# Side-chain swaps in a minibinder against a bacterial competence protein

A phenylalanine in a loop marks this site on the target, a bacterial competence protein. Leucines, histidines and acidic residues complete the surface, which faces an 80-residue helical minibinder. All structures and binding effects here are computed, not measured.

Target: MKKYEVDLLISHHQVRLENRNYDDSYCQWGDINIQQGALLFEGFVSFDPIPDETFGAKVILSISDKHVIKDDVHRSIVIPFLYNKEYPLKISSALESHNISFELDDGLYQLYFDILEKDEVYYHFTLIKSNDKVMAKYLINDDFGGVAGKEIHFGSL

Starting binder: GLEEYIEEIRELAEEFARSETPLKVKAQERIYETFVAMLREEGEEKVREIYEELSAEGNETMRLSLEDAFDSGLRKVRAE

Co-folded model of the target and the binder:
């Protein structure tokens, strides 16, 4: 069980988990990407945060063997995430990037992205090692257009 | 007035560029708040012109800060 926690400058409406070298093509948001709140590439995933009037939020990455949807969740998404140790693992926004020095096995993970709130909004990535390549989807009905079980599409759309 | 807002944004964008988080976040919040005030008082068309001029003056970091704050301010005011 590993946990990394950082205060991230949220810029250009993006919270990212990166495990590939940056490429401009990974940041081309089309209409479908905006509607679904996610822009997904293999090992490079960006999520739309909920709107707020602050530009800083706590972001957590946990390595775990289970995921539980918390009571105060605003959005919960699961996607397949292929981790490759040849590339750094980073939490980032458009203007700020933080390297994460975890020793992780290569291979397929389920990546959970939760938007949560206690006193303020925060973001939680959870990686669970799994041979099951899940369909990317919302896990709950939410106020942002998410429908439990509805597919989230990879690529610029 | 408007000239005071513009000067404040210039100073805050410079502060943003030279600072690290959390001071960077505070500067960005102030830029955002200032754009929101300008948008409410002067309207979108006028403030966009000002934003474009301010963006052309600074370095890349300042330009990206201003873009993020202006876009966020627009979303806020349009939702009202």
């Amino acid at each position: 069980m590993k946990k990394y926690e950082v205060d991230l400058l949220i810029s250009h409406h993006q919270v990212r988990l990166e495990n590939r070298n940056y490429d401009d093509s990974y940041c081309q948001w089309g209409d479908i990407n905006i509607q679904q709140g996610a822009l997904l590439f293999e090992g490079f995933v960006s999520f739309d945060p909920i709107p707020d009037e602050t530009f800083g939020a706590k972001v957590i990455l946990s390595i775990s063997d289970k995921h539980v949807i918390k009571d105060d969740v605003h959005r919960s998404i699961v996607i397949p995430f292929l981790y490759n140790k040849e590339y750094p693992l980073k939490i980032s926004s458009a203007l700020e990037s933080h390297n994460i020095s975890f020793e992780l096995d290569d291979g397929l993970y389920q990546l959970y992205f939760d938007i949560l709130e206690k006193d303020e909004v925060y973001y939680h990535f959870t990686l669970i090692k799994s041979n099951d390549k899940v369909m990317a989807k919302y896990l709950i009905n939410d106020d942002f257009g998410g429908v439990a079980g509805k597919e989230i599409h990879f690529g610029s759309l | 007035g408007l000239e005071e807002y513009i000067e404040e944004i210039r100073e805050l964008a410079e502060e943003f560029a030279r600072s690290e988080t959390p001071l960077k976040v505070k500067a960005q919040e102030r830029i955002y708040e200032t754009f929101v005030a300008m948008l409410r008082e002067e309207g979108e068309e006028k403030v966009r012109e000002i934003y474009e001029e301010l963006s052309a003056e600074g370095n890349e970091t300042m330009r990206l800060s201003l873009e993020d704050a202006f876009d966020s301010g627009l979303r806020k005011v349009r939702a009202e």

Initially, binder helix 2 lies across target Phe55 and Leu9, while helix 4 reaches target His12, His13 and Glu53. Swapped residues always belong to the binder.

## 1. Positions 29 and 43

This variant has lysine in place of Glu29, which rests against target Phe55, and proline in place of Gly43, a loop residue without steady target contact. Next to the starting design, it is predicted to bind better. Lys29 only grazes Phe55, and Pro43 gains no partner, but binder Lys24 now meets target Leu9. Removing negative charge near target Glu53 may help, as may stiffening the loop. Both swaps are kept.

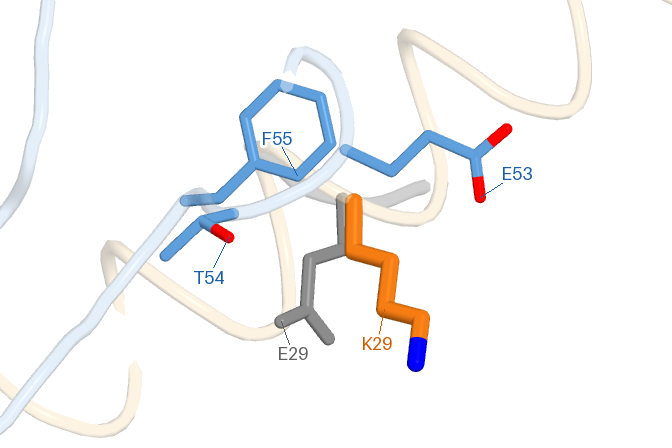
Lysine (orange) in place of Glu29 (gray), with target Glu53 and Phe55 (blue). Only one of the repeated predictions is pictured each time, with dashes for its possible hydrogen bonds; the text counts only contacts that most of the models share.

## 2. Positions 28, 69 and 72

Tyrosine goes in place of Gln28, leucine in place of Ala69 and asparagine in place of Ser72. Gln28 contacts target Phe55, Ala69 has no steady partner, and Ser72 brushes target His13 and Phe55. The swaps greatly boost predicted affinity. Tyr28 spans target Leu9, Phe55 and Leu95, Leu69 and Asn72 meet Phe55, and Asn72 hydrogen-bonds to His13. Fuller burial of the hydrophobic patch probably outweighs losses elsewhere, including binder Glu67's hydrogen bond to target His12. All three are carried forward.

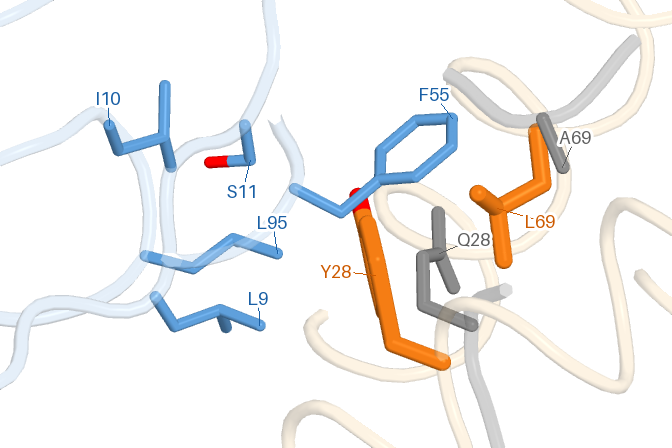
Tyrosine in place of Gln28 and leucine in place of Ala69, with target Leu9, Phe55 and Leu95.

## 3. Positions 16, 25 and 67

Here tyrosine in place of Phe16, leucine in place of Val25 and serine in place of Glu67 are examined. Phe16 and Val25 touch target Leu9, Val25 also meets target Gly56, and Glu67 grazes target His12. Predicted binding is sharply diminished. No reliable complex emerges, perhaps because larger side chains crowd Leu9.

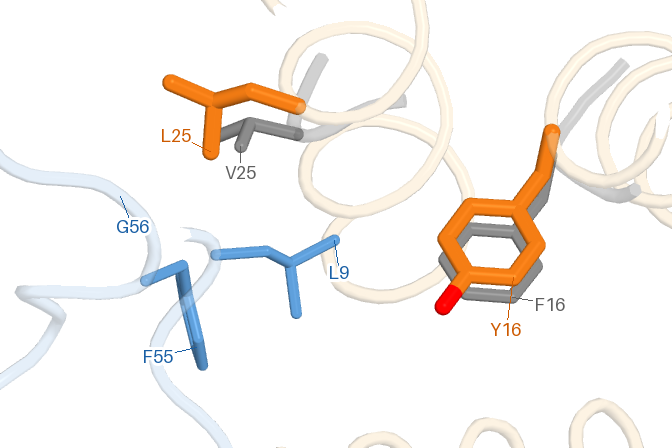
Binder Leu25 and Tyr16, with target Leu9, Phe55 and Gly56.

## 4. Positions 29, 65 and 69

Tyrosines stand in place of Lys29 and Ser65, and phenylalanine in place of Leu69. Lys29 and Leu69 lie against target Phe55, while Ser65 brushes target Leu95. Next to the running best, this variant is predicted to bind far worse. Its placement is uncertain; three added rings may overfill the interface.

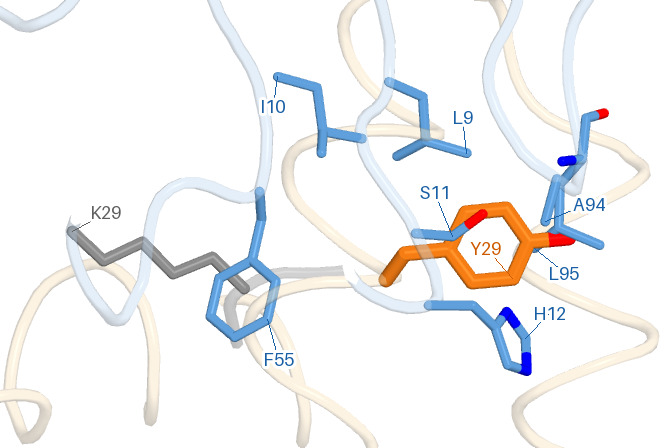
Tyrosine in place of Lys29, overlaid on the earlier pose, with target Phe55.

## 5. Positions 17 and 21

Methionine goes in place of Ala17, which lacks steady target contact, and serine in place of Thr21, which touches target Asp7. The pair severely compromises predicted affinity. With no dependable pose, contacts cannot explain the loss.

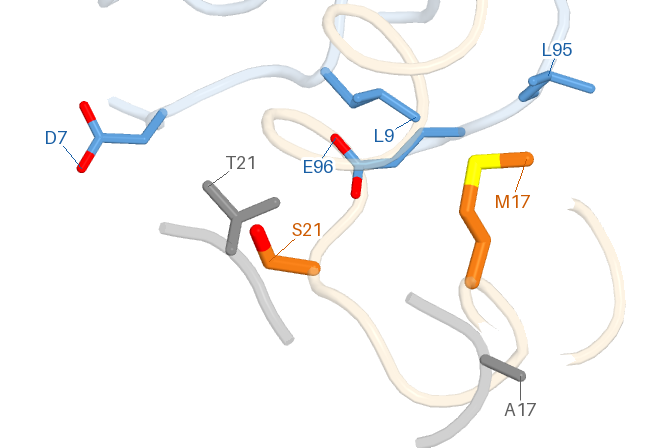
Binder Ser21 and Met17, overlaid on the earlier pose, with target Asp7 and Glu96.

## 6. Positions 25 and 68

Here glutamate is tested in place of Val25, which covers target Leu9 and Gly56, with leucine in place of Asp68, which contacts target Ser11 and hydrogen-bonds to the target's His12 backbone. Modelled binding is greatly diminished. The binder finds no convincing position, plausibly because a charge meets a nonpolar surface while a hydrogen-bond acceptor disappears.

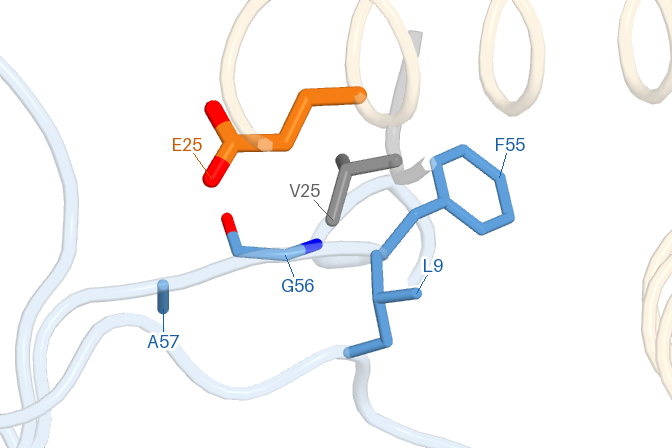
Glutamate in place of Val25, with target Leu9 and Gly56.

## 7. Positions 29, 32 and 76

This variant has isoleucine in place of Lys29, lysine in place of Tyr32 and tryptophan in place of Lys76. Lys29 and Tyr32 touch target Phe55, while target Glu53 takes a hydrogen bond from Tyr32 and a salt bridge from Lys76. It is expected to bind far worse than the running best. No pose is trustworthy, and replacing both Glu53 partners is a likely cause.

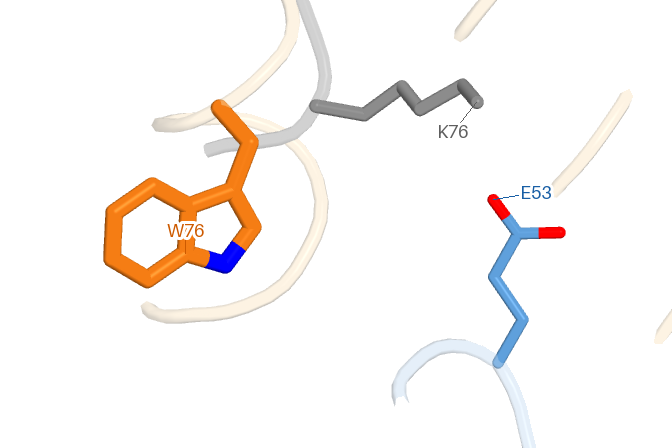
Tryptophan in place of Lys76, overlaid on the earlier pose, with target Glu53.

## 8. Positions 16 and 21

Isoleucine goes in place of Phe16, which meets target Leu9, and serine in place of Thr21, which meets target Asp7. The swaps compromise predicted affinity. Ile16 loses steady contact, Ser21 only skims Asp7, and binder Asn72 loses its hydrogen bond to target His13. A new salt bridge from binder Lys24 to target Glu96 apparently cannot compensate.

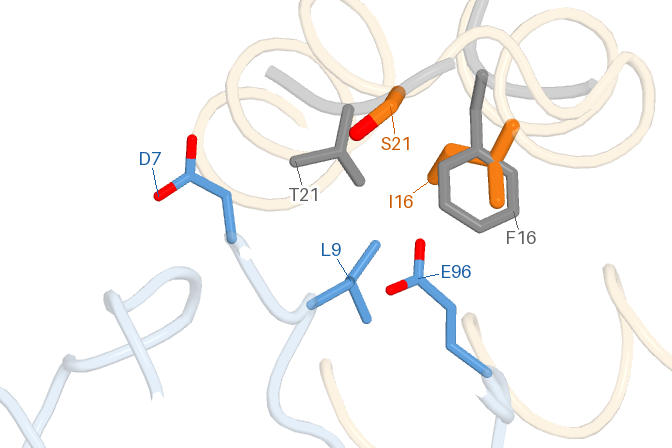
Binder Ser21 and Ile16, with target Asp7, Leu9 and Glu96.

## 9. Positions 16 and 64

Here asparagine in place of Phe16 and tryptophan in place of Leu64 are examined. Phe16 touches target Leu9; Leu64 touches target Leu95 and hydrogen-bonds through its backbone to target His12. Computed binding is much diminished, and the complex is poorly defined. Asparagine may be too polar, or tryptophan too bulky.

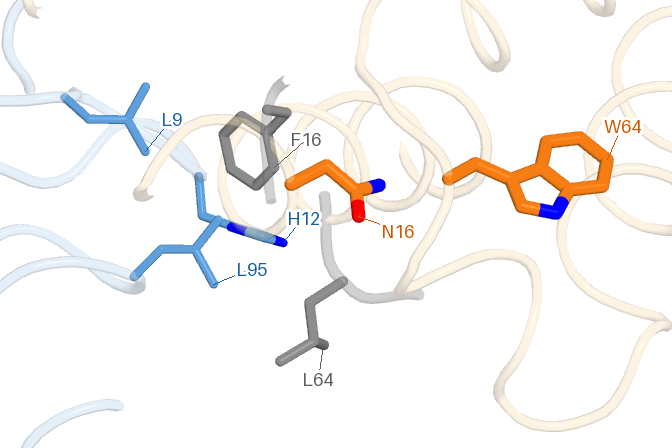
Binder Trp64 and Asn16, overlaid on the earlier pose, with target Leu9, His12 and Leu95.

## 10. Positions 21 and 25

Serine stands in place of Thr21, beside target Asp7, and threonine in place of Val25, against target Leu9 and Gly56. Next to the running best, the variant is predicted to bind worse. Ser21 makes only glancing contacts, Thr25 loses Leu9, and binder Tyr28 leaves target Leu95. Threonine resembles valine in shape, so its polarity may contribute.

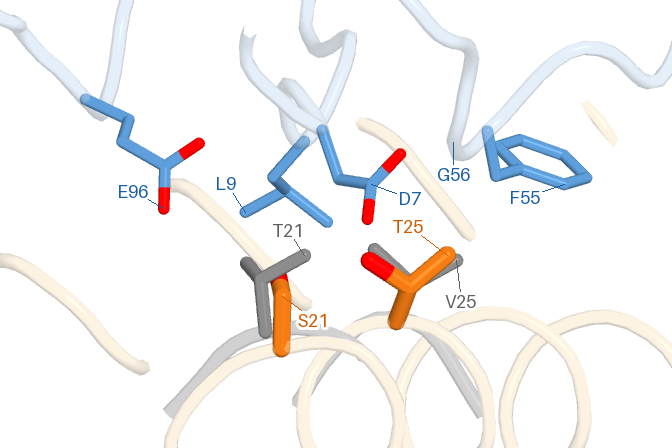
Binder Thr25 and Ser21, with target Asp7, Leu9 and Gly56.

## 11. Positions 32, 67 and 68

Asparagine goes in place of Tyr32, lysine in place of Glu67 and alanine in place of Asp68. Tyr32 engages target Glu53 and Phe55, Glu67 grazes target His12, and Asp68 holds that histidine's backbone. The swaps severely compromise expected affinity. No clear pose results, possibly because hydrogen bonds to two target loops are removed together.

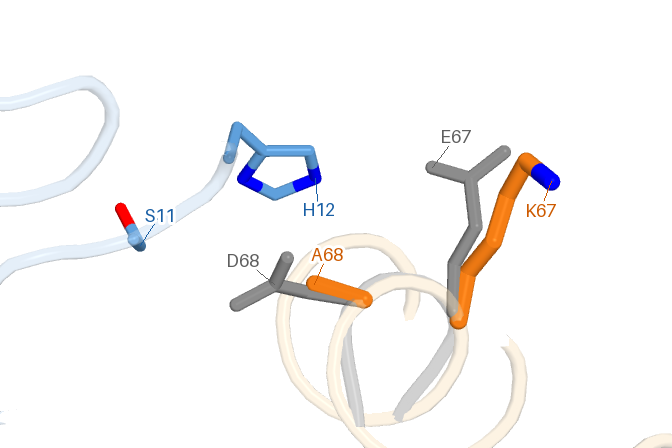
Binder Ala68 and Lys67, overlaid on the earlier pose, with target Ser11 and His12.

## 12. Positions 16, 29 and 75

Here serine is tested in place of Phe16, aspartate in place of Lys29 and leucine in place of Arg75. The originals contact target Leu9, Phe55 and His13, respectively. Predicted binding is greatly diminished, with no reliable placement. Leucine cannot supply arginine's hydrogen bond, and aspartate may repel target Glu53.

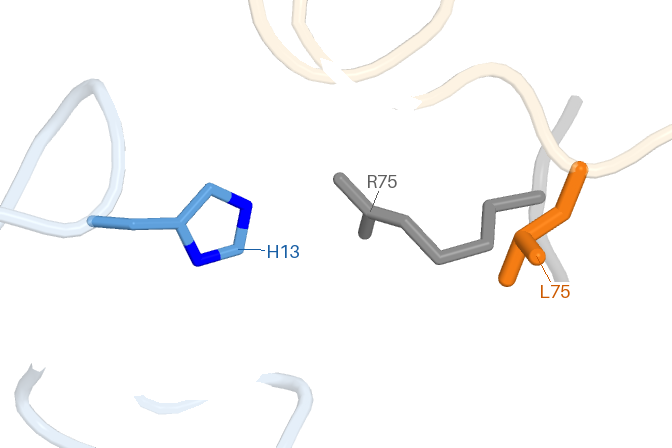
Leucine in place of Arg75, overlaid on the earlier pose, with target His13.

## 13. Positions 28 and 76

This variant has threonine in place of Tyr28, which spans the target's hydrophobic patch, and glycine in place of Lys76, which pairs with target Glu53. It is modelled to bind far worse than the running best. The pose is uncertain, plausibly because both the ring and the salt bridge are gone.

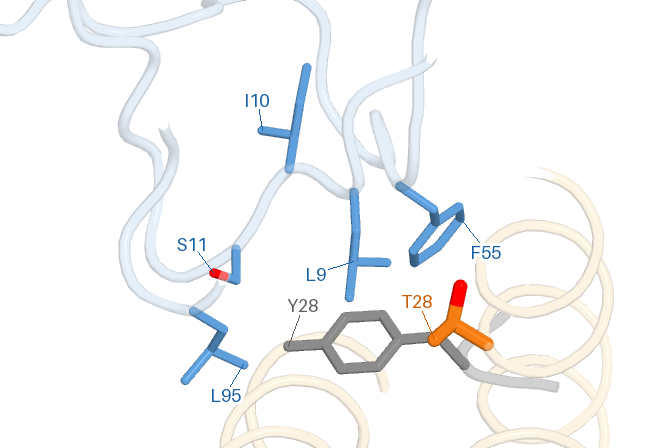
Threonine in place of Tyr28, with target Leu9, Phe55 and Leu95.

## 14. Positions 25 and 76

Leucines go in place of Val25, against target Leu9 and Gly56, and Lys76, paired with target Glu53. The swaps heavily compromise predicted affinity. Leu25 trades Leu9 for target Phe55, which binder Lys29 no longer covers, and Leu76 scarcely reaches Glu53. Both the altered packing and the lost salt bridge may count.

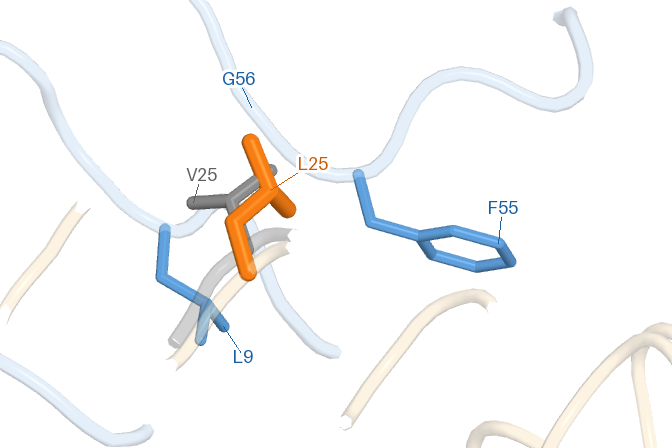
Leucine in place of Val25, with target Leu9, Phe55 and Gly56.

## 15. Positions 28 and 72

Here serine in place of Tyr28 and arginine in place of Asn72 are examined. Tyr28 covers target Leu9, Phe55 and Leu95, while Asn72 engages target His13 and Phe55. Computed binding is sharply diminished. The binder shifts, and Ser28 merely brushes the patch, although Arg72 hydrogen-bonds to the backbone of target Ile10, Asp52 and Thr54. Losing the ring probably outweighs those bonds.

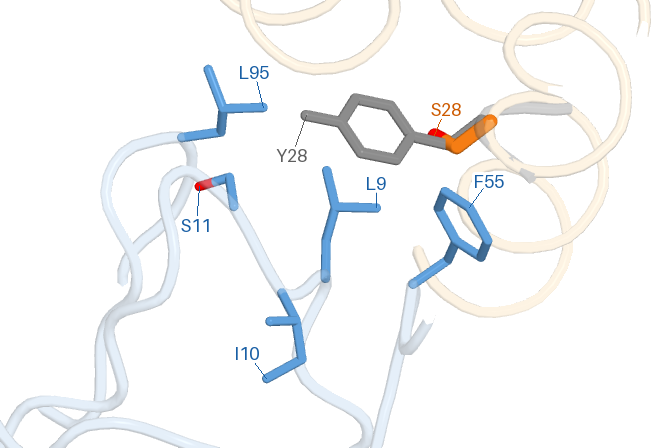
Serine in place of Tyr28, with target Leu9, Phe55 and Leu95.

## 16. Positions 25 and 72

Arginine stands in place of Val25, which touches target Leu9 and Gly56, and glutamine in place of Asn72, which hydrogen-bonds to target His13. Next to the running best, this variant is predicted to bind far worse. Arg25 keeps valine's contacts, bonds to the Gly56 backbone and forms a salt bridge with target Asp7, while Gln72 loses the His13 bond. Contacts alone explain this poorly; burying arginine's charge may be costly.

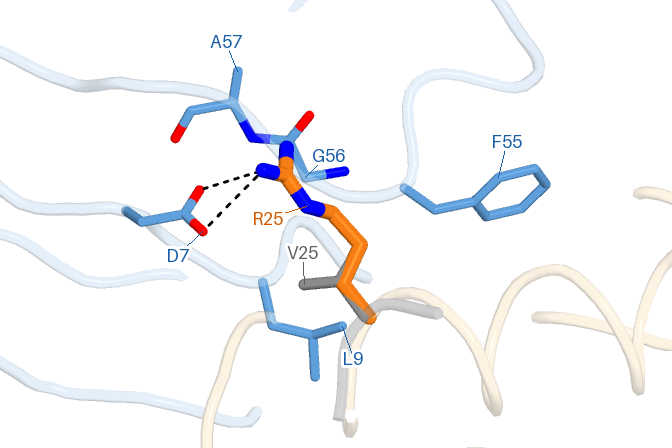
Arginine in place of Val25, with target Asp7, Leu9 and Gly56.

## 17. Positions 29 and 65

Arginine goes in place of Lys29, against target Phe55, and valine in place of Ser65, which grazes target Leu95. The swaps boost predicted affinity. Arg29 retains Phe55 and hydrogen-bonds to the target's Glu53 backbone, while Val65 still only grazes Leu95. Target His12 gains packing from binder Leu64 and a hydrogen bond from binder Glu67, suggesting a closer fit on both loops. Both swaps are kept.

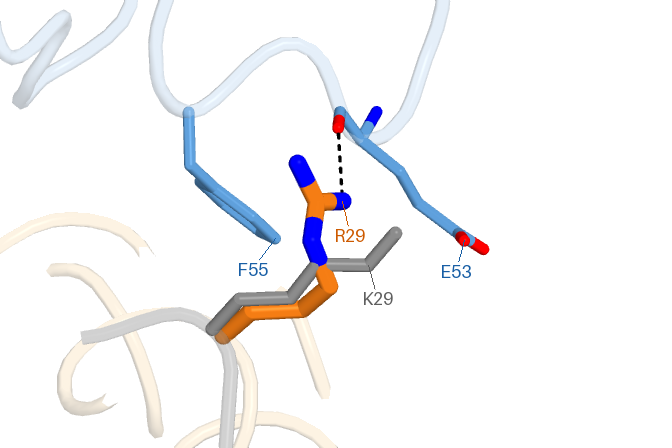
Arginine in place of Lys29, with target Glu53 and Phe55.

## 18. Positions 64 and 69

Here asparagine is tested in place of Leu64, which contacts target His12 and Leu95, with valine in place of Leu69, which contacts target Phe55. Modelled binding is greatly diminished. No dependable complex appears, perhaps because the replacements bury less hydrophobic surface.

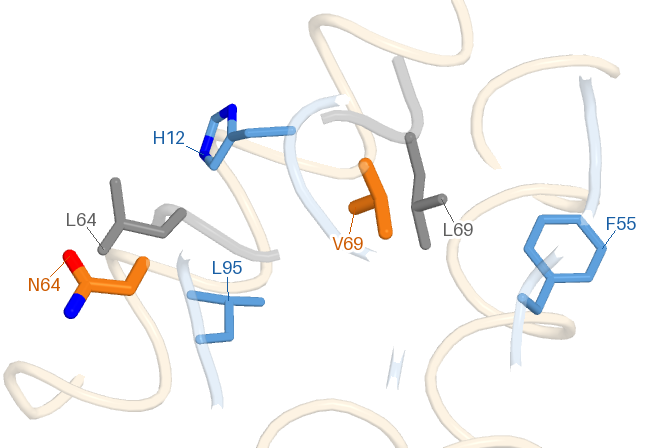
Binder Asn64 and Val69, with target His12, Phe55 and Leu95.

## 19. Positions 67 and 72

This variant has serine in place of Glu67 and arginine in place of Asn72. The originals hydrogen-bond to target His12 and His13, respectively. Next to the running best, it is predicted to bind about equally well. Arg72 meets target Phe55 and bonds to the backbone of target Ile10, Asp52 and Thr54. These gains seem to offset losing both original bonds, binder Arg29's backbone bond and binder Thr21's contact with target Asp7. Neither swap is kept.

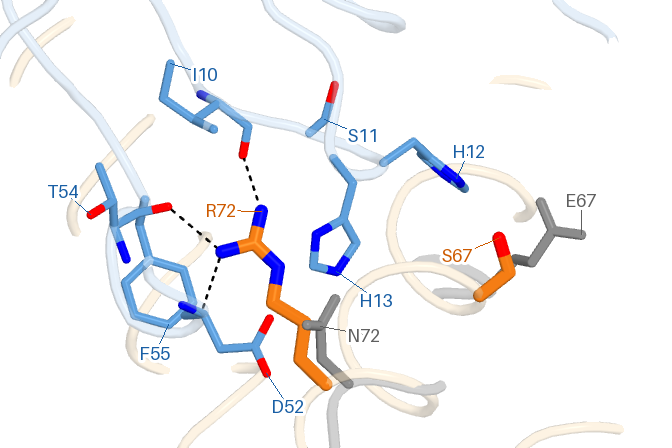
Binder Arg72 and Ser67, with target Ile10, His12, Asp52 and Thr54.

## What the predictions favor

The best design is variant 17, predicted to bind far better than the start. It carries Tyr28, Arg29, Pro43, Val65, Leu69 and Asn72.

Final binder: GLEEYIEEIRELAEEFARSETPLKVKAYRRIYETFVAMLREEPEEKVREIYEELSAEGNETMRLVLEDLFDNGLRKVRAE

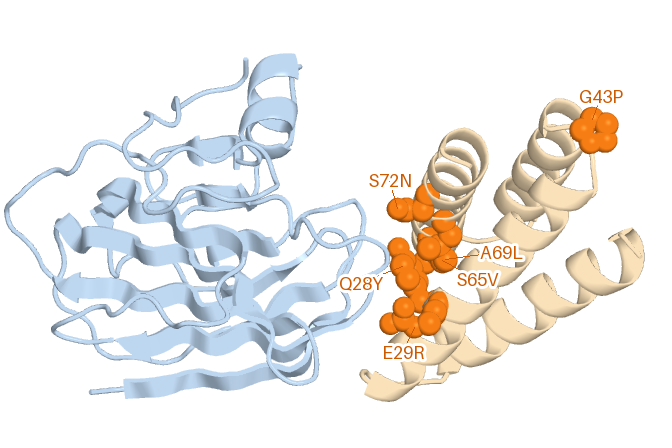
The final complex, with the target pale blue, the binder pale orange and changed side chains as orange spheres.

Because the swaps come in groups, individual preferences remain inferences. The predictions favor a hydrophobic cover over target Leu9, Phe55 and Leu95, built from aromatic rings at binder positions 16, 28 and 32, compact valine at 25, and leucines at 64 and 69.

Around it they favor polar partners: binder Arg29, Tyr32 and Lys76 for target Glu53, binder Asp68 for the target's His12 backbone, binder Asn72 and Arg75 for target His13, and binder Thr21 beside target Asp7. Arginine at 72 is tolerated alongside serine at 67.

They disfavor combinations that shrink binder Tyr28, make position 25 larger or more polar, crowd in extra rings, or remove the partners of target Glu53 and the His12 backbone.